The target is a DNA binding protein from Caudoviricetes.

Target sequence: MTMQHSTAEKRKRAERLVENLPDMLTASEVMEFFRVSRTTVGEWLKNGSLPGSMKIGRDWRIPKTDIIDLAIKMYGNTEETGEED

Starting minibinder sequence: SVDEEIELLIAPATYLFKNGNFLDARRVRKSVRVLVKQVKSKKFKRRVRAWLRTFSKKVKAALAAAGLAGEEEDDEDADD

This is the structural model for those sequences.
């Protein structure tokens, strides 16, 4: 029950946690923020989970707003986690 | 706060698990396990630890089914 939060609360929390991040992140910064592998960030770039991202030279620039939107989507999934077991 | 960091990380862990990314789900869960030691609220700490128990079992089973069980033993200690 205490794990349930409105979308507005989820967004406020995500915004607080990215507050110190730049407006555009590198792939490595995304890996560190979500604690995921480079392969996972690569998949997100390919499947449109980070739609505002652009490749400049060899490097990706990922908008902080995409990180926030993805985090909010992830919060919605946690509300379903306990139903099976 | 550490409580907010934990709540942030539970969501990616669950999301990654549901999408079949068991290695990254495990990585995120390991971070939660470290952070829970710093939680001051006994009520919240208990809730996170209950989640950790259940989630660890699910991830361990999923990694074994995917043929990745040997890689997860990098952690030095598997539960037993």
């Amino acid at each position: 029950m205490t794990m349930q939060h409105s979308t507005a609360e989820k967004r406020k929390r995500a915004e607080r946690l990215v507050e110190n991040l730049p407006d555009m992140l590198t792939a490595s910064e995304v890996m560190e923020f979500f604690r995921v592998s480079r392969t996972t960030v690569g998949e997100w770039l390919k499947n449109g989970s980070l739609p505002g991202s652009m490749k400049i030279g060899r490097d990706w620039r990922i908008p902080k707003t995409d990180i926030i939107d993805l985090a909010i989507k992830m919060y919605g999934n946690t509300e379903e986690t306990g139903e099976e077991d | 706060s550490v409580d907010e960091e934990i709540e942030l990380l539970i969501a990616p862990a669950t999301y990654l698990f549901k999408n079949g990314n068991f290695l990254d789900a495990r990585r995120v869960r390991k971070s939660v396990r470290v952070l829970v030691k710093q939680v001051k609220s006994k009520k919240f700490k208990r809730r996170v630890r209950a989640w950790l128990r259940t989630f660890s079992k699910k991830v361990k089973a999923a990694l074994a089914a995917a043929g990745l069980a040997g890689e997860e033993e990098d952690d030095e200690d598997a539960d037993d």

All structures and binding effects described here are computed predictions, not measurements.

## Trial 1: position 4

The binder swap E4->D is computed to be neutral, so the starting design remains the incumbent. E4, in the binder's first helix, only grazes the target's R16 and L17. The shorter aspartate forms salt bridges with target R13 and R16 and touches L17, but binder E7 loses its own bridge to R13, and binder Y15 loses target K73. The gains and losses may simply cancel.

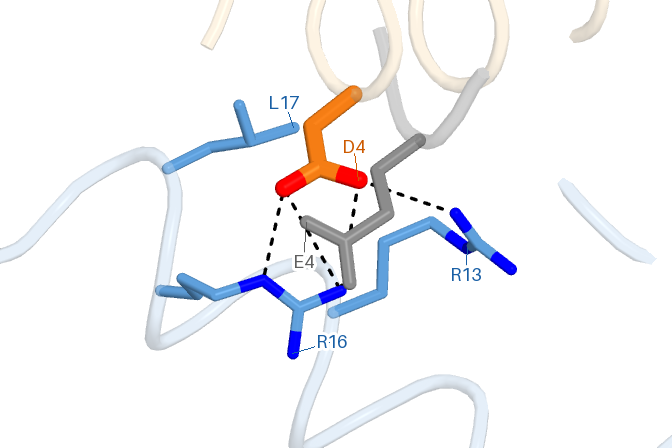
E4->D beside target R13, R16 and L17, with the old side chain in gray, the new one in orange and target residues in blue. Throughout, dashed lines are the polar contacts of just the one model drawn; only those that persist from model to model count as bonds in the text.

## Trial 2: position 12

With P12->L, the design is a far better predicted binder and becomes the incumbent. The proline sits within the first helix, against target F34 and M74. Leucine keeps both and also reaches W44, while binder L8 gains target F34, A71 and Y75. Binder T14 and Y15 let go of target T78 and N77, respectively. Proline lacks the backbone NH that a helix needs for hydrogen bonding, so removing it plausibly lets this helix settle more closely onto the hydrophobic surface.

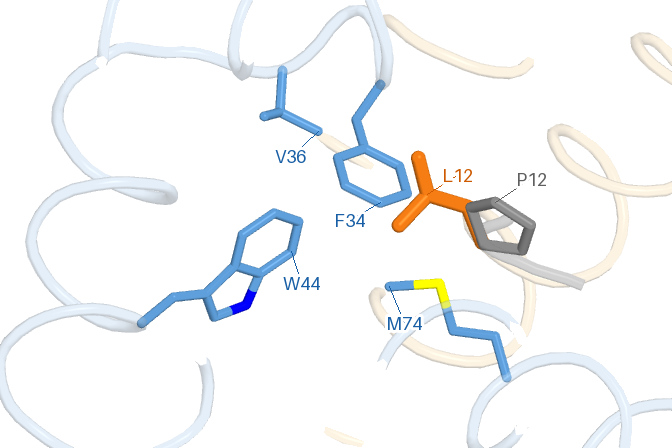
P12->L with target F34, V36, W44 and M74.

## Trial 3: positions 10 and 27

The predicted effect of I10->T together with R27->Y is negative, and neither swap is kept. Binder position 10 has no lasting contact with the target as either residue. In the second helix, R27 lies against target V36, whereas tyrosine lies against R35 instead. Losing V36 could matter, as could threonine's modest helix propensity, but the two swaps cannot be separated here.

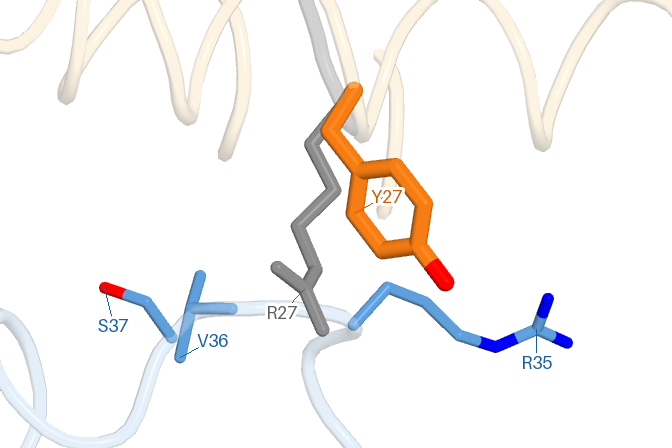
R27->Y with target R35, V36 and S37.

## Trial 4: position 9

L9->Q leaves predicted binding essentially unchanged, and the incumbent stands. Leucine, in the first helix, rests against target R35. Glutamine trades that for a hydrogen bond to the backbone of target F34, and binder L12 picks up target V36. A polar side chain of similar reach seems acceptable here when it finds a partner.

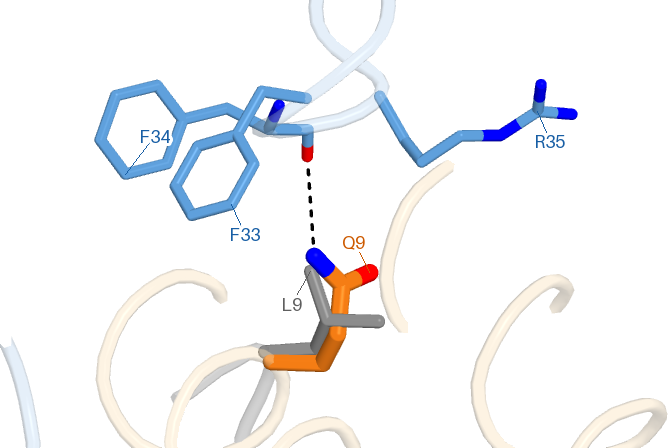
L9->Q with target F33, F34 and R35.

## Trial 5: positions 14 and 28

The pair T14->K and V28->I is computed to be favorable, and both swaps enter the incumbent. T14, in the first helix, only brushes target T78, while lysine reaches D85 at the end of the target's acidic tail. V28, in the second helix, sits just at the edge of target F34, R35 and V36, and the larger isoleucine makes steady contact with R35.

Binder R27 also gains R35, while binder A11 and Y15 lose target Y75 and K73, respectively. A positive charge near the tail and a snugger fit at R35 are both reasonable explanations, but neither swap is tested alone.

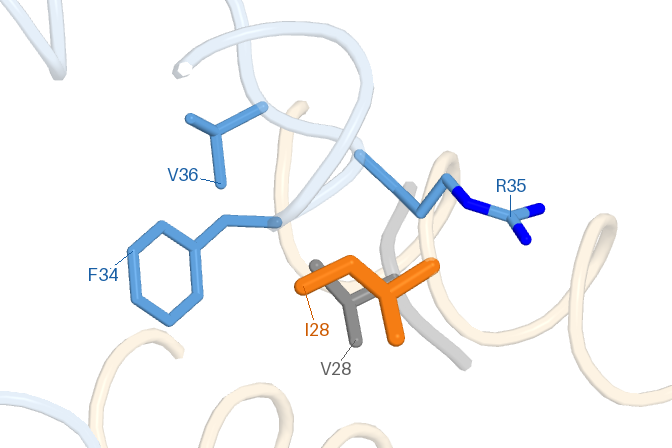
V28->I with target F34, R35 and V36.

## Trial 6: position 31

S31->T gives a poorer predicted binder and is dropped. Both side chains touch target R35 from the binder's second helix, so the contacts do not explain the result. Threonine's branch at the beta carbon may fit this site less comfortably.

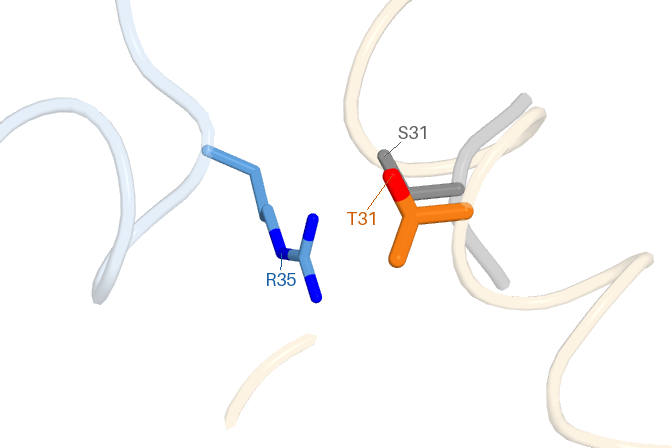
S31->T with target R35.

## Trial 7: position 15

For Y15->W, the predicted effect is negligible, so tyrosine stays. Either ring extends from the binder's first helix to lie against target M74. Methionine pairs well with aromatic rings, and the larger indole finds no additional partner.

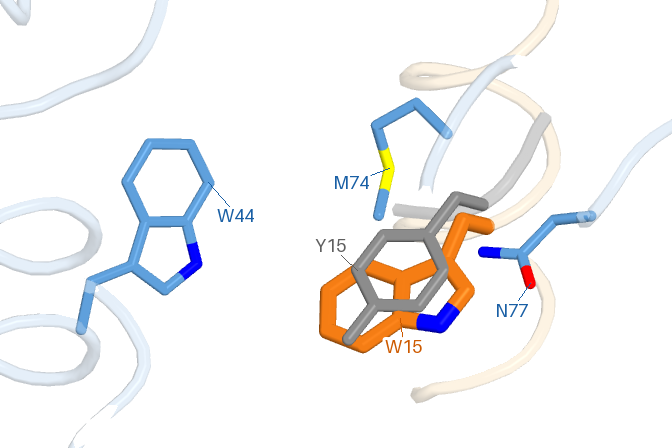
Y15->W with target W44, M74 and N77.

## Trial 8: positions 8 and 28

Combining L8->V with I28->L is computed to be strongly unfavorable, and the incumbent is retained. Binder L8 nestles among target L17, F33, F34, A71 and Y75, while binder I28 meets R35. The variant cannot be placed on the target with confidence, so its contacts are unknown. Shortening a side chain in that hydrophobic pocket is a natural suspect, but the altered shape at position 28 may contribute or even dominate.

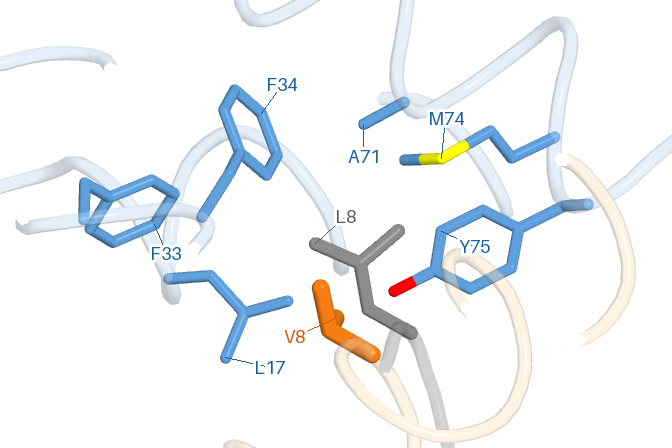
L8->V with target L17, F33, F34, A71, M74 and Y75.

## Trial 9: position 54

T54->K makes no appreciable difference to predicted binding and is not carried forward. From the binder's third helix, threonine skims target D85 and lysine skims E84. No salt bridge forms, which suggests that merely placing a positive charge near the acidic tail is not enough.

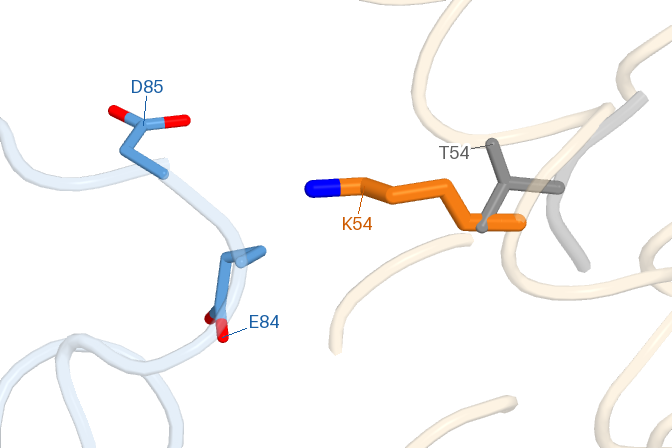
T54->K with target E84 and D85.

## Trial 10: position 18

The predicted effect of K18->L is negative, so lysine remains. In the incumbent, K18 reaches from the first helix to form a salt bridge with target E83. Leucine has neither the charge nor the length for this and makes no sustained contact. Unlike the lysine tried at position 54, this one has a definite partner, which probably explains its value.

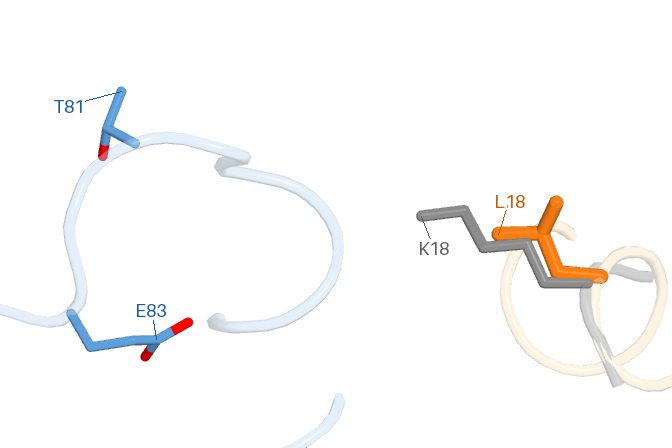
K18->L with target T81 and E83.

## Trial 11: position 27

R27->A yields a poorer predicted binder and is set aside. The binder's long arginine lies along target R35 and V36, and alanine reaches neither. A new salt bridge between binder K14 and target E83 does not make up the difference. R27 appears useful for the surface its side chain covers, even beside another arginine, which is also consistent with trial 3.

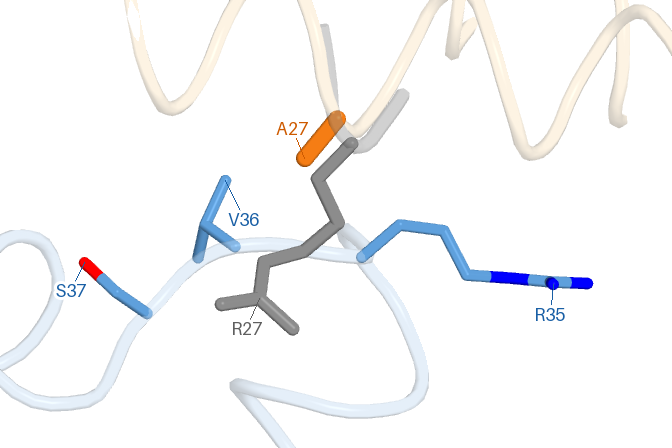
R27->A with target R35, V36 and S37.

## Trial 12: position 9

L9->W is computed to be unfavorable, leaving the incumbent in place. Binder L9 now touches target F34 and R35, whereas tryptophan contacts F33 and F34. Binder E5 loses its salt bridge to target R35, binder R27 loses V36, and binder N21 moves its hydrogen bond from target T40 to E43.

Binder A11 and L16 gain target Y75 and V36, respectively, but apparently not enough to compensate. The bulky ring seems to disturb the arrangement around R35.

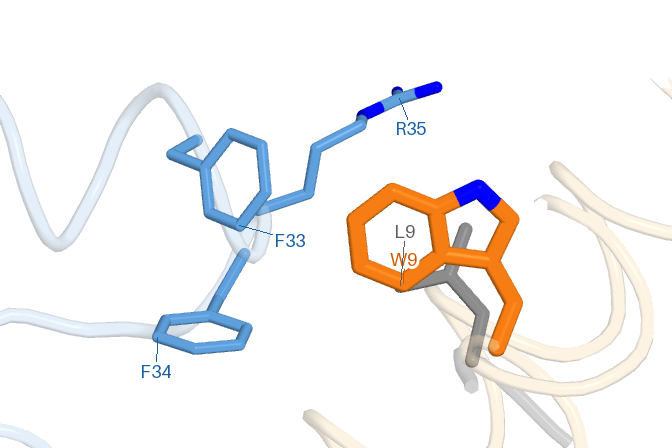
L9->W with target F33, F34 and R35.

## Trial 13: position 9

With L9->V, the predicted effect is strongly negative, and leucine is kept. Valine fails to hold either of leucine's partners, target F34 and R35. Binder R27 also loses R35 and V36, although binder L12 gains V36. Taken together, the variants suggest that position 9 needs medium reach: leucine and glutamine serve, tryptophan is too bulky, and the beta-branched valine is too short.

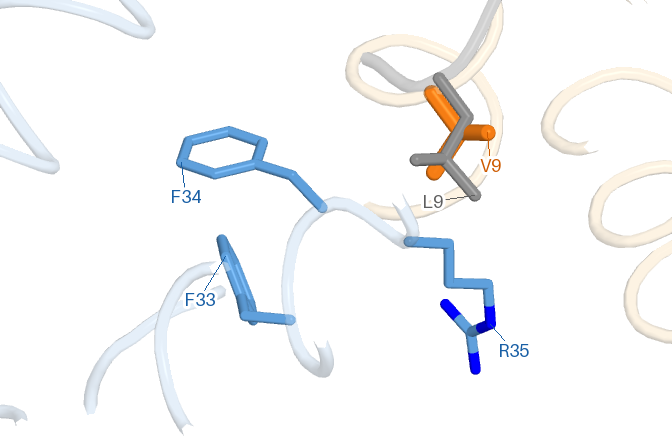
L9->V with target F33, F34 and R35.

## Trial 14: position 12

L12->T produces a better predicted binder, which takes over as the incumbent. Threonine keeps leucine's contacts with target F34 and M74 but gives up W44. Nearby, binder A11 regains target Y75 and binder Y15 regains K73 and N77, while binder R27 loses R35.

The smaller side chain may let the first helix lie closer to the target around M74. Since threonine touches the same residues as the original proline, the large predicted gain in trial 2 probably owes more to removing proline than to reaching W44.

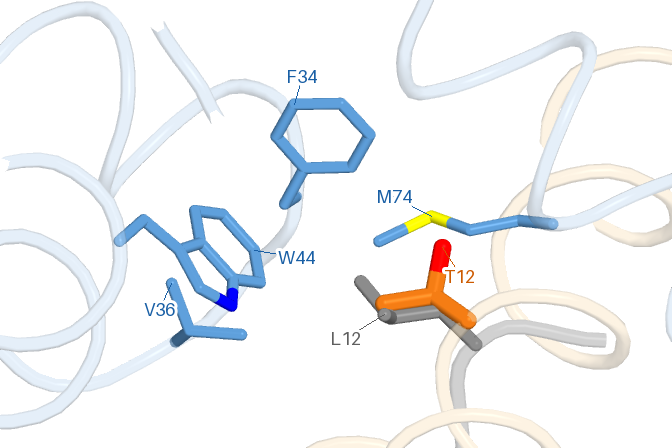
L12->T with target F34, V36, W44 and M74.

## Trial 15: position 16

L16->V is computed to be about neutral and is not adopted. In the binder's first helix, both residues sit at the fringe of target V36, T40 and W44. Binder Y15 gains target W44 and L70, and binder N21 switches from target T40 to E43. Binder L9 loses target F34, and binder R27 loses V36. These shifts seem to balance, and position 16 itself appears to contribute little.

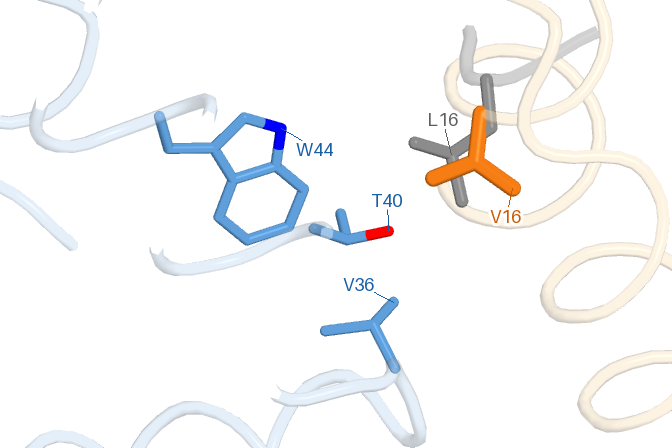
L16->V with target V36, T40 and W44.

## Trial 16: positions 16 and 24

The design carrying L16->Y and D24->E is a much poorer predicted binder, so both swaps are discarded. Tyrosine turns leucine's glancing approach into firm contact with target T40 and W44, including a hydrogen bond to W44. In the second helix, glutamate keeps what aspartate had: contact with target V36 and S37, and hydrogen bonds to T40 and to the side chain and backbone of S37.

Elsewhere, binder T12 loses target F34, and binder K18 and N21 lose their hydrogen bonds to target N77 and T40, respectively. Either larger side chain could be nudging the binder out of position. Good contacts at the swapped sites can evidently coincide with a worse predicted fit overall.

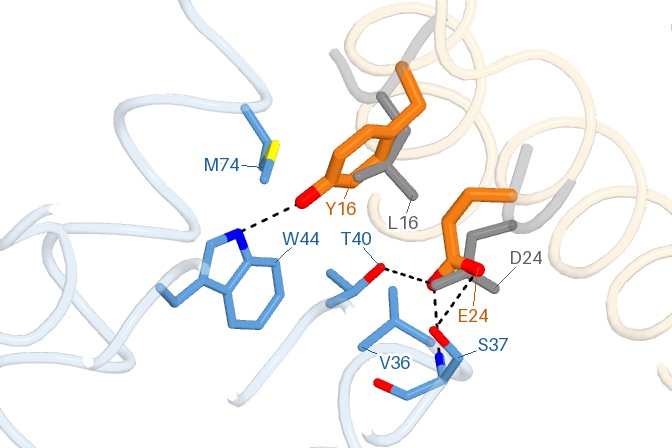
L16->Y and D24->E with target V36, S37, T40, W44 and M74.

## The resulting design

The best design overall is the incumbent from trial 14, which differs from the start by P12->T, T14->K and V28->I. It is a far better predicted binder than the starting design, and its interface is modelled with confidence.

Final sequence: SVDEEIELLIATAKYLFKNGNFLDARRIRKSVRVLVKQVKSKKFKRRVRAWLRTFSKKVKAALAAAGLAGEEEDDEDADD

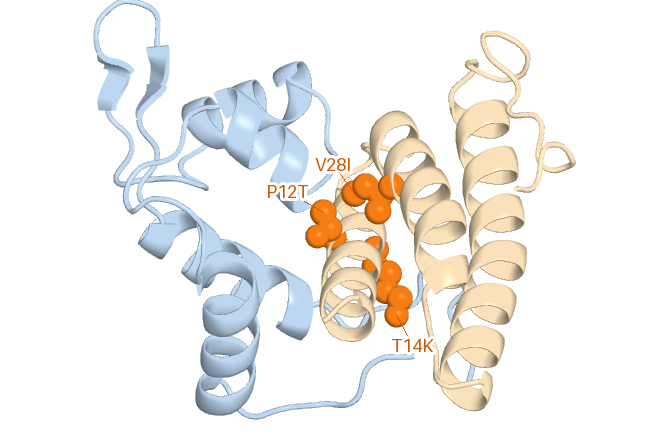
The whole final complex, with the target in pale blue, the binder in pale orange and the side chains that differ from the start as orange spheres.

## What the target wants

The predictions favor a first helix seated closely on the target's hydrophobic surface. Binder L8 occupies the pocket of target L17, F33, F34, A71 and Y75, with binder A11 beside target M74 and Y75. Against target F34 and M74, binder position 12 does best with threonine, ahead of leucine and well ahead of proline. Position 15 accepts either tyrosine or tryptophan against target M74.

The other main site runs from target F34 to T40. Here the predictions favor a medium-length side chain at binder position 9, the long R27 over target V36, and the small S31 beside target R35. Binder I28 contacts R35 and V36, though its predicted benefit cannot be separated from that of K14. Binder D24 hydrogen bonds to target S37 and T40, and binder N21 to T40.

At the edges, acidic binder residues E4, E5 and E7 pair with target R16, R35 and R13, respectively. Binder K14 meets target E83, and position 18 prefers lysine to leucine, reaching target E83 or N77 depending on the design. The binder's third helix touches target M1 through F44, R47 and V48, none of which is tested.

The predictions argue against proline at binder position 12, valine or tryptophan at 9, leucine at 18, alanine at 27 and threonine at 31. They also disfavor I10->T with R27->Y and, more strongly, L8->V with I28->L and L16->Y with D24->E, though only as pairs.